Target, a WYL domain-containing protein from Aeromicrobium (possibly a single domain of it): MTSEVMIDERIAYAIEHRRQLEIRYVVGPQSRGPRVVNPHVVFTASTGALSLHAVQVSGFSSSGLEAPAWRSFDLARVWVIKLLDTTFEIDEELNLSNGELYTEIHLAVGS

Starting design, a 64-residue minibinder: MRIRFFKNPRERVFFGMQRLARVFEREGYPPRDLVRVALEIFSPRERRLFREAFRRYLRRLRRR

Structure prediction before any mutation:
């Protein structure tokens, strides 16, 4: 069964142009933000969830953010607040061939 | 699965609210909690649209 999922077009734009995003991540009745991220891949995870693989460079982190870190965000919980003017470099650890993580890639940097 | 994109504030509010409501229903949060979150994620203009979307959502819940 195929269903449609609606996401913010600024995510696609940011991946295409390698622009940073300010987002909020909603868990329960709280938005858990703000955060600044470098969005790299929109993909379907092995669980079936539509997800964003991004490097978080600043902002909210429940475990604390000491350095930029890869995060997988469930896109149903991601809300774009602002498309930032700052650009980013594609992270050297990106591996688009990781089929264990990326069941299906929909958008990716450098594509 | 097919991906479509919100292209304007109305789509972001109406379809985005439905997406958020589905998540809240799955996780057991009451509908009133959507109002709290809307204040954090929507601009003032978007909040006016949210009120209409939320009324429609509540009407659908009453029919269940």
């Amino acid at each position: 069964m195929t269903s449609e999922v609606m996401i913010d077009e600024r995510i696609a734009y940011a991946i295409e142009h390698r622009r940073q995003l300010e987002i909020r991540y909603v868990v329960g009745p709280q938005s858990r933000g703000p955060r600044v991220v470098n969005p790299h891949v929109v993909f379907t995870a092995s669980t079936g969830a539509l997800s964003l693989h991004a490097v978080q460079v600043s902002g909210f982190s429940s475990s604390g953010l000491e350095a930029p870190a890869w995060r997988s965000f469930d896109l149903a919980r991601v809300w774009v607040i602002k498309l930032l003017d700052t650009t980013f470099e594609i992270d050297e650890e990106l591996n688009l061939s990781n089929g264990e993580l990326y069941t299906e890639i929909h958008l990716a940097v450098g594509s | 699965m097919r991906i479509r994109f919100f292209k304007n504030p109305r789509e972001r509010v109406f379809f985005g609210m439905q997406r958020l409501a589905r998540v809240f229903e799955r996780e057991g949060y009451p509908p009133r909690d959507l109002v709290r979150v809307a204040l954090e994620i929507f601009s003032p203009r978007e909040r006016r649209l949210f009120r209409e979307a939320f009324r429609r959502y509540l009407r659908r819940l009453r029919r269940r």

The site has two main parts. The binder's strand pairs with the target's N-terminal segment, from Ser3 to Glu9. Its two helices lie against target Arg24, Val26, the Gly28 to Ser31 loop and the stretch from Leu75 to Trp79. All structures and binding effects here are computed, and none is measured. Each candidate is built on and compared with the template, the best design so far.

Phenylalanine in place of Ile41: a worse binder, by prediction. In the second helix, isoleucine rests on target Arg24 and Trp79. The ring keeps both and adds Val26, while binder Arg19 loses hydrogen bonds to the target backbone at Ala76 and Val78. The extra bulk may disturb how the helices sit.

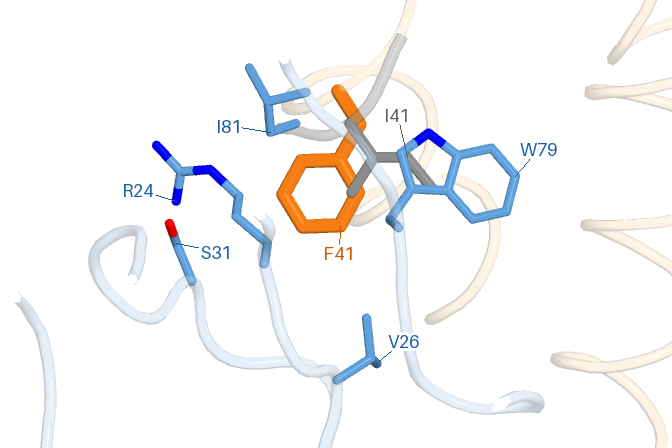
Phenylalanine in place of Ile41 near target Arg24, Val26 and Trp79, with the old side chain gray, the new one orange and target residues blue. Here and below, any dashes link polar atoms that lie close in one sampled model; the description keeps to bonds found in a majority of the models.

The variant with glutamine in place of Arg19 is predicted to bind more weakly than the template. From the first helix, arginine donates hydrogen bonds to the target backbone at Met6, Leu75, Ala76 and Val78. Glutamine keeps only the bond to Met6, probably because it is shorter and has fewer donors.

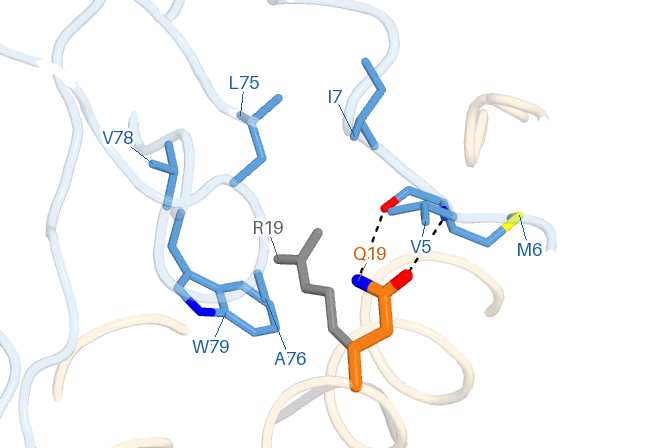
Glutamine in place of Arg19, with target Met6, Leu75, Ala76 and Val78.

In terms of modelled binding, arginine in place of Phe6 is a step backward. The strand keeps its backbone bonds to target Ile7 and Glu9, but packing against Met6, Ile7 and Asp8 shrinks to Met6 alone. A charged side chain seems a poor cover for this partly nonpolar patch.

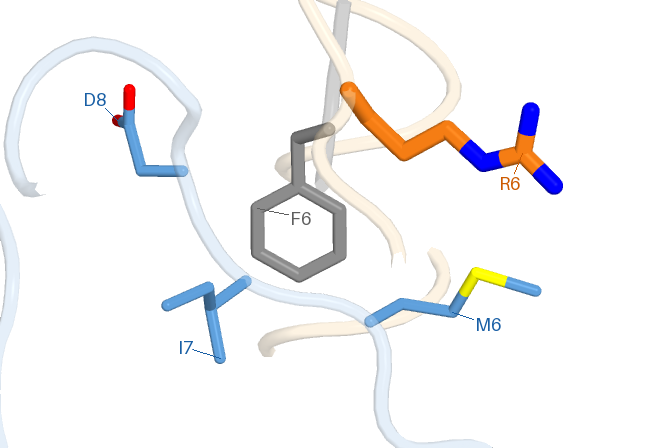
Arginine in place of Phe6, with target Met6, Ile7 and Asp8.

With histidine in place of Glu27, the binder is expected to hold the target about as before. The first helix gives up its salt bridge to target Arg77, and histidine finds no lasting partner. That bridge appears dispensable.

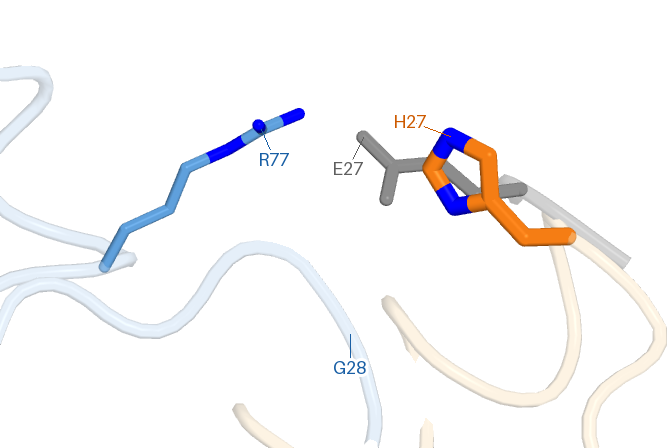
Histidine in place of Glu27, with target Gly28 and Arg77.

Given asparagine in place of both Phe5 and Tyr29, predicted binding drops. On the strand, Phe5 covers target Ile7, Glu9 and Ala12, whereas asparagine reaches only Glu9. In the loop between the helices, Tyr29 lies against target Gly28 and Pro29, which asparagine merely grazes. Lost packing is a plausible cause, though the two effects cannot be separated.

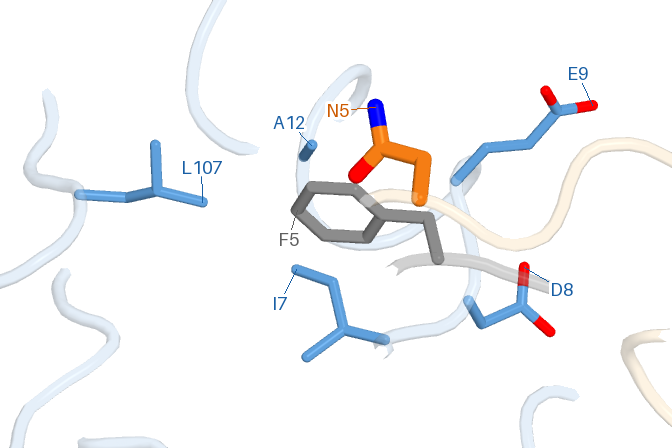
Asparagine in place of Phe5, with target Ile7, Glu9 and Ala12.

Arginine in place of Tyr29 probably improves binding, according to the prediction. Arginine stays against target Gly28 and lets go of Pro29. Elsewhere, binder Arg26 is no longer close to the like charge of target Arg77, and binder Ile41 picks up target Ser31. Reduced repulsion may help, although the new side chain makes no added contact itself. This candidate becomes the template.

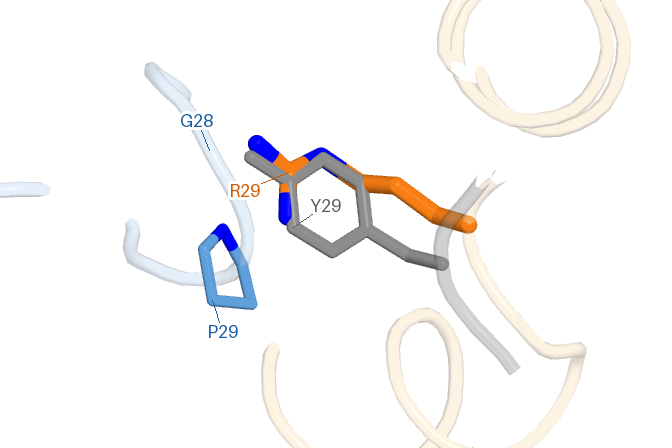
Arginine in place of Tyr29, with target Gly28 and Pro29.

Tyrosine in place of Phe5, with leucine in place of Arg36: a better binder in the model. Tyrosine keeps target Ile7, Glu9 and Ala12 but drops the contact that Phe5 makes with Leu107 in the template. Position 36, in the second helix, only brushes target Pro29 before and after. These contacts do not explain the gain, and neither substitution can be credited alone. Both carry forward.

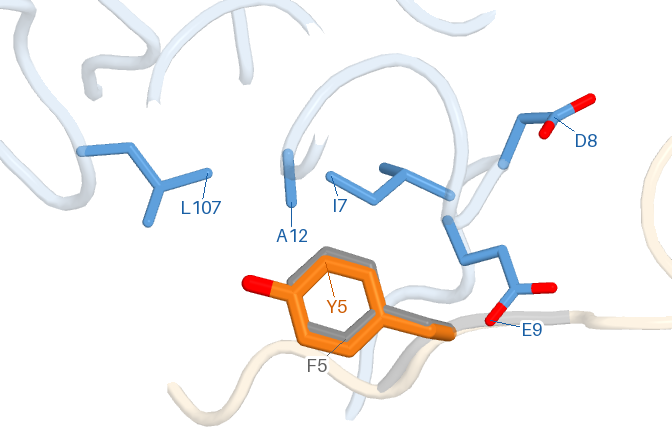
Tyrosine in place of Phe5, with target Ile7, Glu9, Ala12 and Leu107.

The candidate with lysine in place of Arg2 and phenylalanine in place of Leu36 is a weaker predicted binder than the template. Near the start of the strand, lysine loses arginine's salt bridge and packing with target Glu4, plus the backbone bond to Ser3. Phenylalanine makes fuller contact with target Pro29 than leucine does. Either substitution could be responsible.

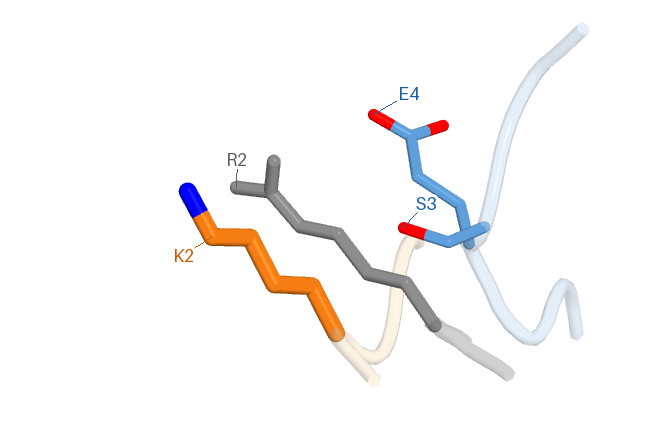
Lysine in place of Arg2, with target Ser3 and Glu4.

For computed binding, phenylalanine in place of Arg2 is neither a gain nor a loss. The salt bridge to target Glu4 goes, but the ring still leans on that residue, and the backbone bonds to Ser3 and Val5 remain. A positive charge seems unnecessary here.

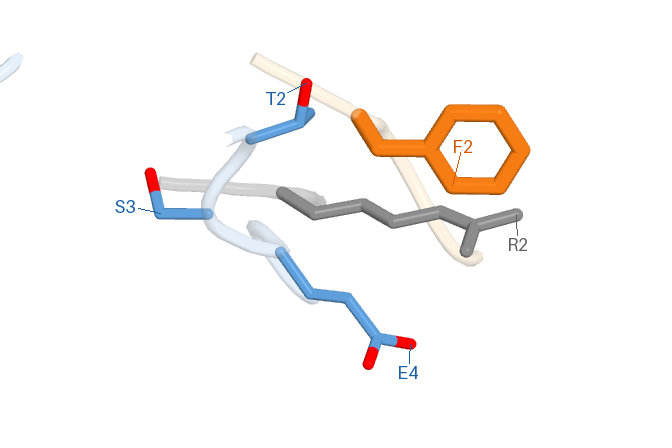
Phenylalanine in place of Arg2, with target Ser3 and Glu4.

With alanine in place of Glu40, the model suggests the binder may well bind less avidly. From the second helix, glutamate forms a salt bridge with target Arg24, packs against Gln30 and Ser31, and hydrogen-bonds to the Ser31 side chain and the backbone of Ser31 and Arg32. Alanine hardly reaches Ser31. Losing this polar network is the likely cost.

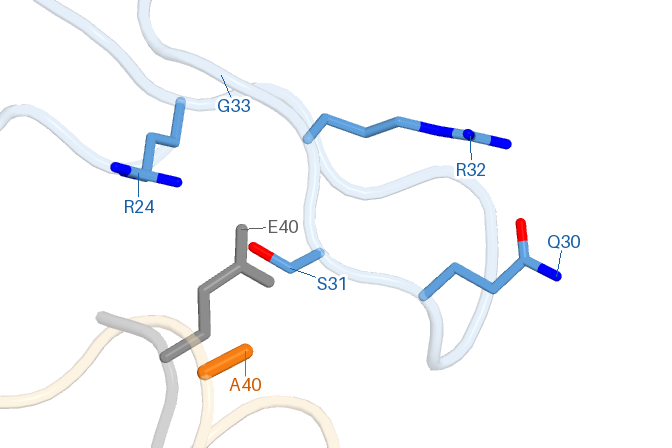
Alanine in place of Glu40, with target Arg24, Gln30, Ser31 and Arg32.

Given valine in place of Asp33, predicted binding falls sharply. Both side chains sit against target Pro29, so the contacts offer no explanation. Valine branches close to the backbone and is generally a poor helix former, which may unsettle the early part of the second helix.

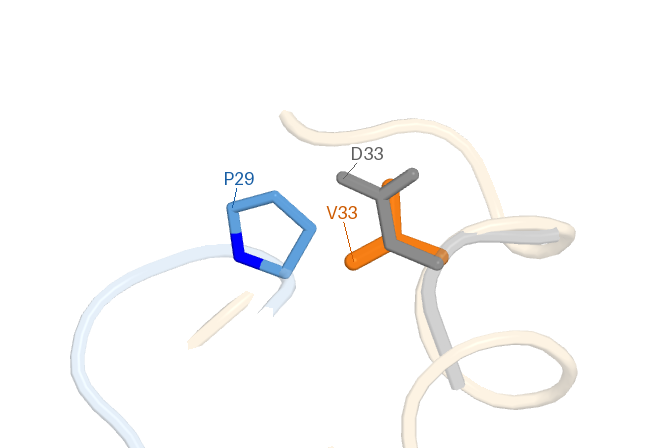
Valine in place of Asp33, with target Pro29.

Leucine in place of Phe6 is predicted to improve binding. It keeps the packing on target Met6 and Ile7 and the strand's backbone bonds, but releases Asp8. Binder Arg12 now packs against target Asp8 and Arg10, and binder Ile3 reaches target Leu107, although binder Arg4 loses its salt bridge to target Glu4. Unlike arginine, leucine is nonpolar, and it may fit this patch more easily than a ring. This candidate is the new template.

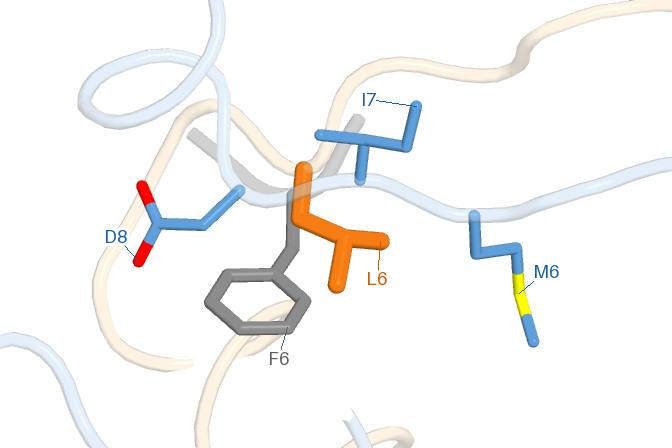
Leucine in place of Phe6, with target Met6, Ile7 and Asp8.

Aspartate in place of Glu27: a much worse binder, as computed. The salt bridge to target Arg77 survives, but binder Arg29 leaves target Gly28 and binder Glu40 loses its bond to the target's Ser31 side chain. Since histidine is tolerated without any bridge, one possibility is that the shorter acid pulls the helix out of position to keep it.

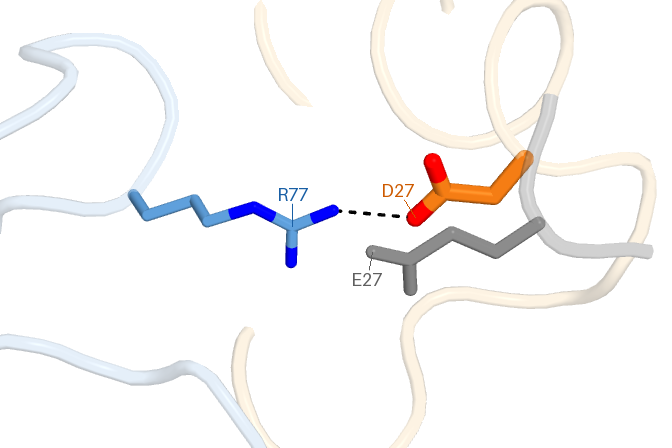
Aspartate in place of Glu27, with target Arg77.

The variant with tryptophan in place of Phe15 is about level with the template in predicted binding. Either ring extends from the first helix onto target Met6. The larger one seems to fit but finds no new partner.

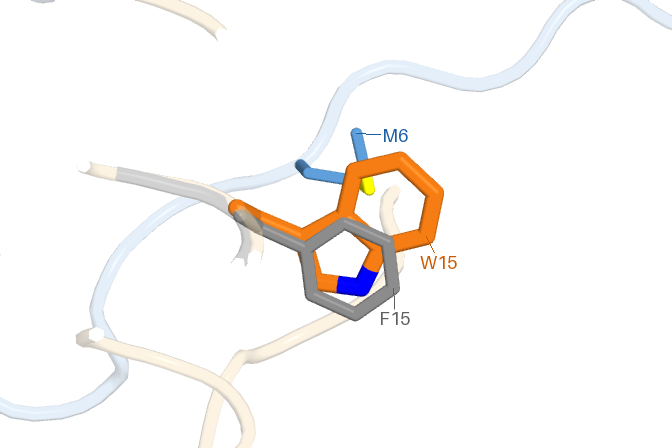
Tryptophan in place of Phe15, with target Met6.

In modelled binding, phenylalanine in place of Leu6 together with leucine in place of Arg29 is a large step backward. Phenylalanine regains target Asp8, and leucine touches target Gly28 as arginine does. Binder Met1 and Ile3 shift from target His106 and Leu107, respectively, toward Leu50. Undoing the earlier gain at position 6 probably contributes, but the share due to position 29 is unresolved.

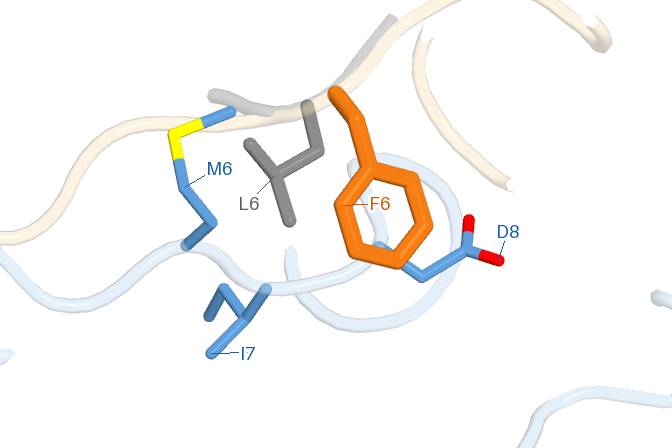
Phenylalanine in place of Leu6, with target Met6, Ile7 and Asp8.

With serine in place of Arg2, the binder is expected to bind much as before. In this template, Arg2 holds target Ser3 and Val5 through its backbone only. Serine retains the Val5 bond, and losing the other has no evident cost.

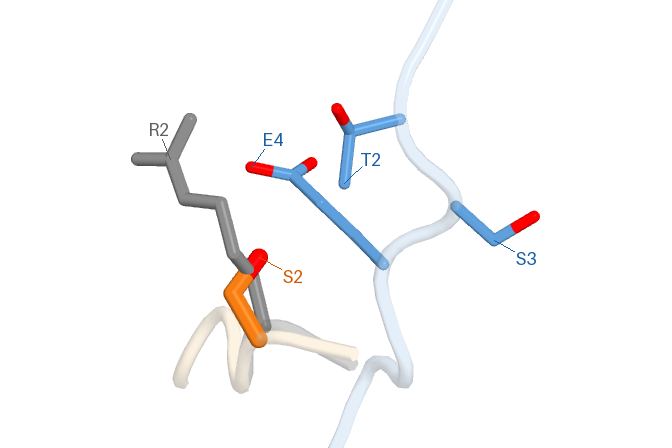
Serine in place of Arg2, with target Ser3 and Glu4.

Given tyrosine in place of Arg2, computed binding stays about level. The ring adds packing on target Glu4, and the backbone keeps its bond to Val5 while losing the one to Ser3. Side-chain identity seems to matter little here.

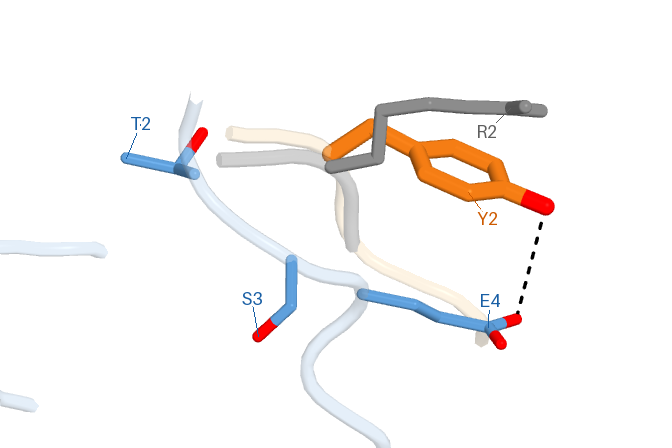
Tyrosine in place of Arg2, with target Ser3 and Glu4.

The best design overall carries Tyr5, Leu6, Arg29 and Leu36. It is predicted to bind far better than the starting design, and its interface is modelled with confidence.

Final sequence: MRIRYLKNPRERVFFGMQRLARVFEREGRPPRDLVLVALEIFSPRERRLFREAFRRYLRRLRRR

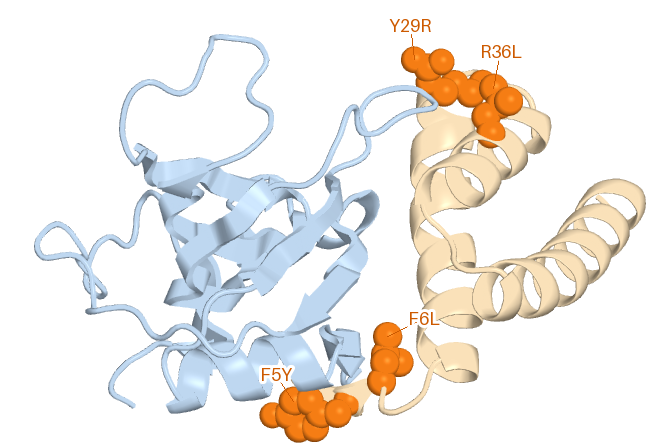
The final complex, with the target pale blue, the binder pale orange and side chains that differ from the start as orange spheres.

The predictions favor a binder whose strand pairs with the target backbone from Val5 to Glu9, with nonpolar side chains covering target Met6 and Ile7. Leucine suits binder position 6 better than phenylalanine or arginine. An aromatic ring at position 5 lies over target Glu9 and Ala12, though tyrosine there and leucine at 36 are supported only as a pair. On the helices, the predictions favor long polar side chains at two anchors: Arg19 for the target backbone, and Glu40 for target Arg24 and the Ser31 loop. They also prefer arginine to tyrosine at 29, and isoleucine to phenylalanine at 41, beside target Trp79.

Position 2 accepts small or aromatic side chains, position 15 either ring tried, and position 27 glutamate or histidine. The predictions argue against shortening either anchor, and most strongly against aspartate at 27, valine at 33, and phenylalanine at 6 combined with leucine at 29.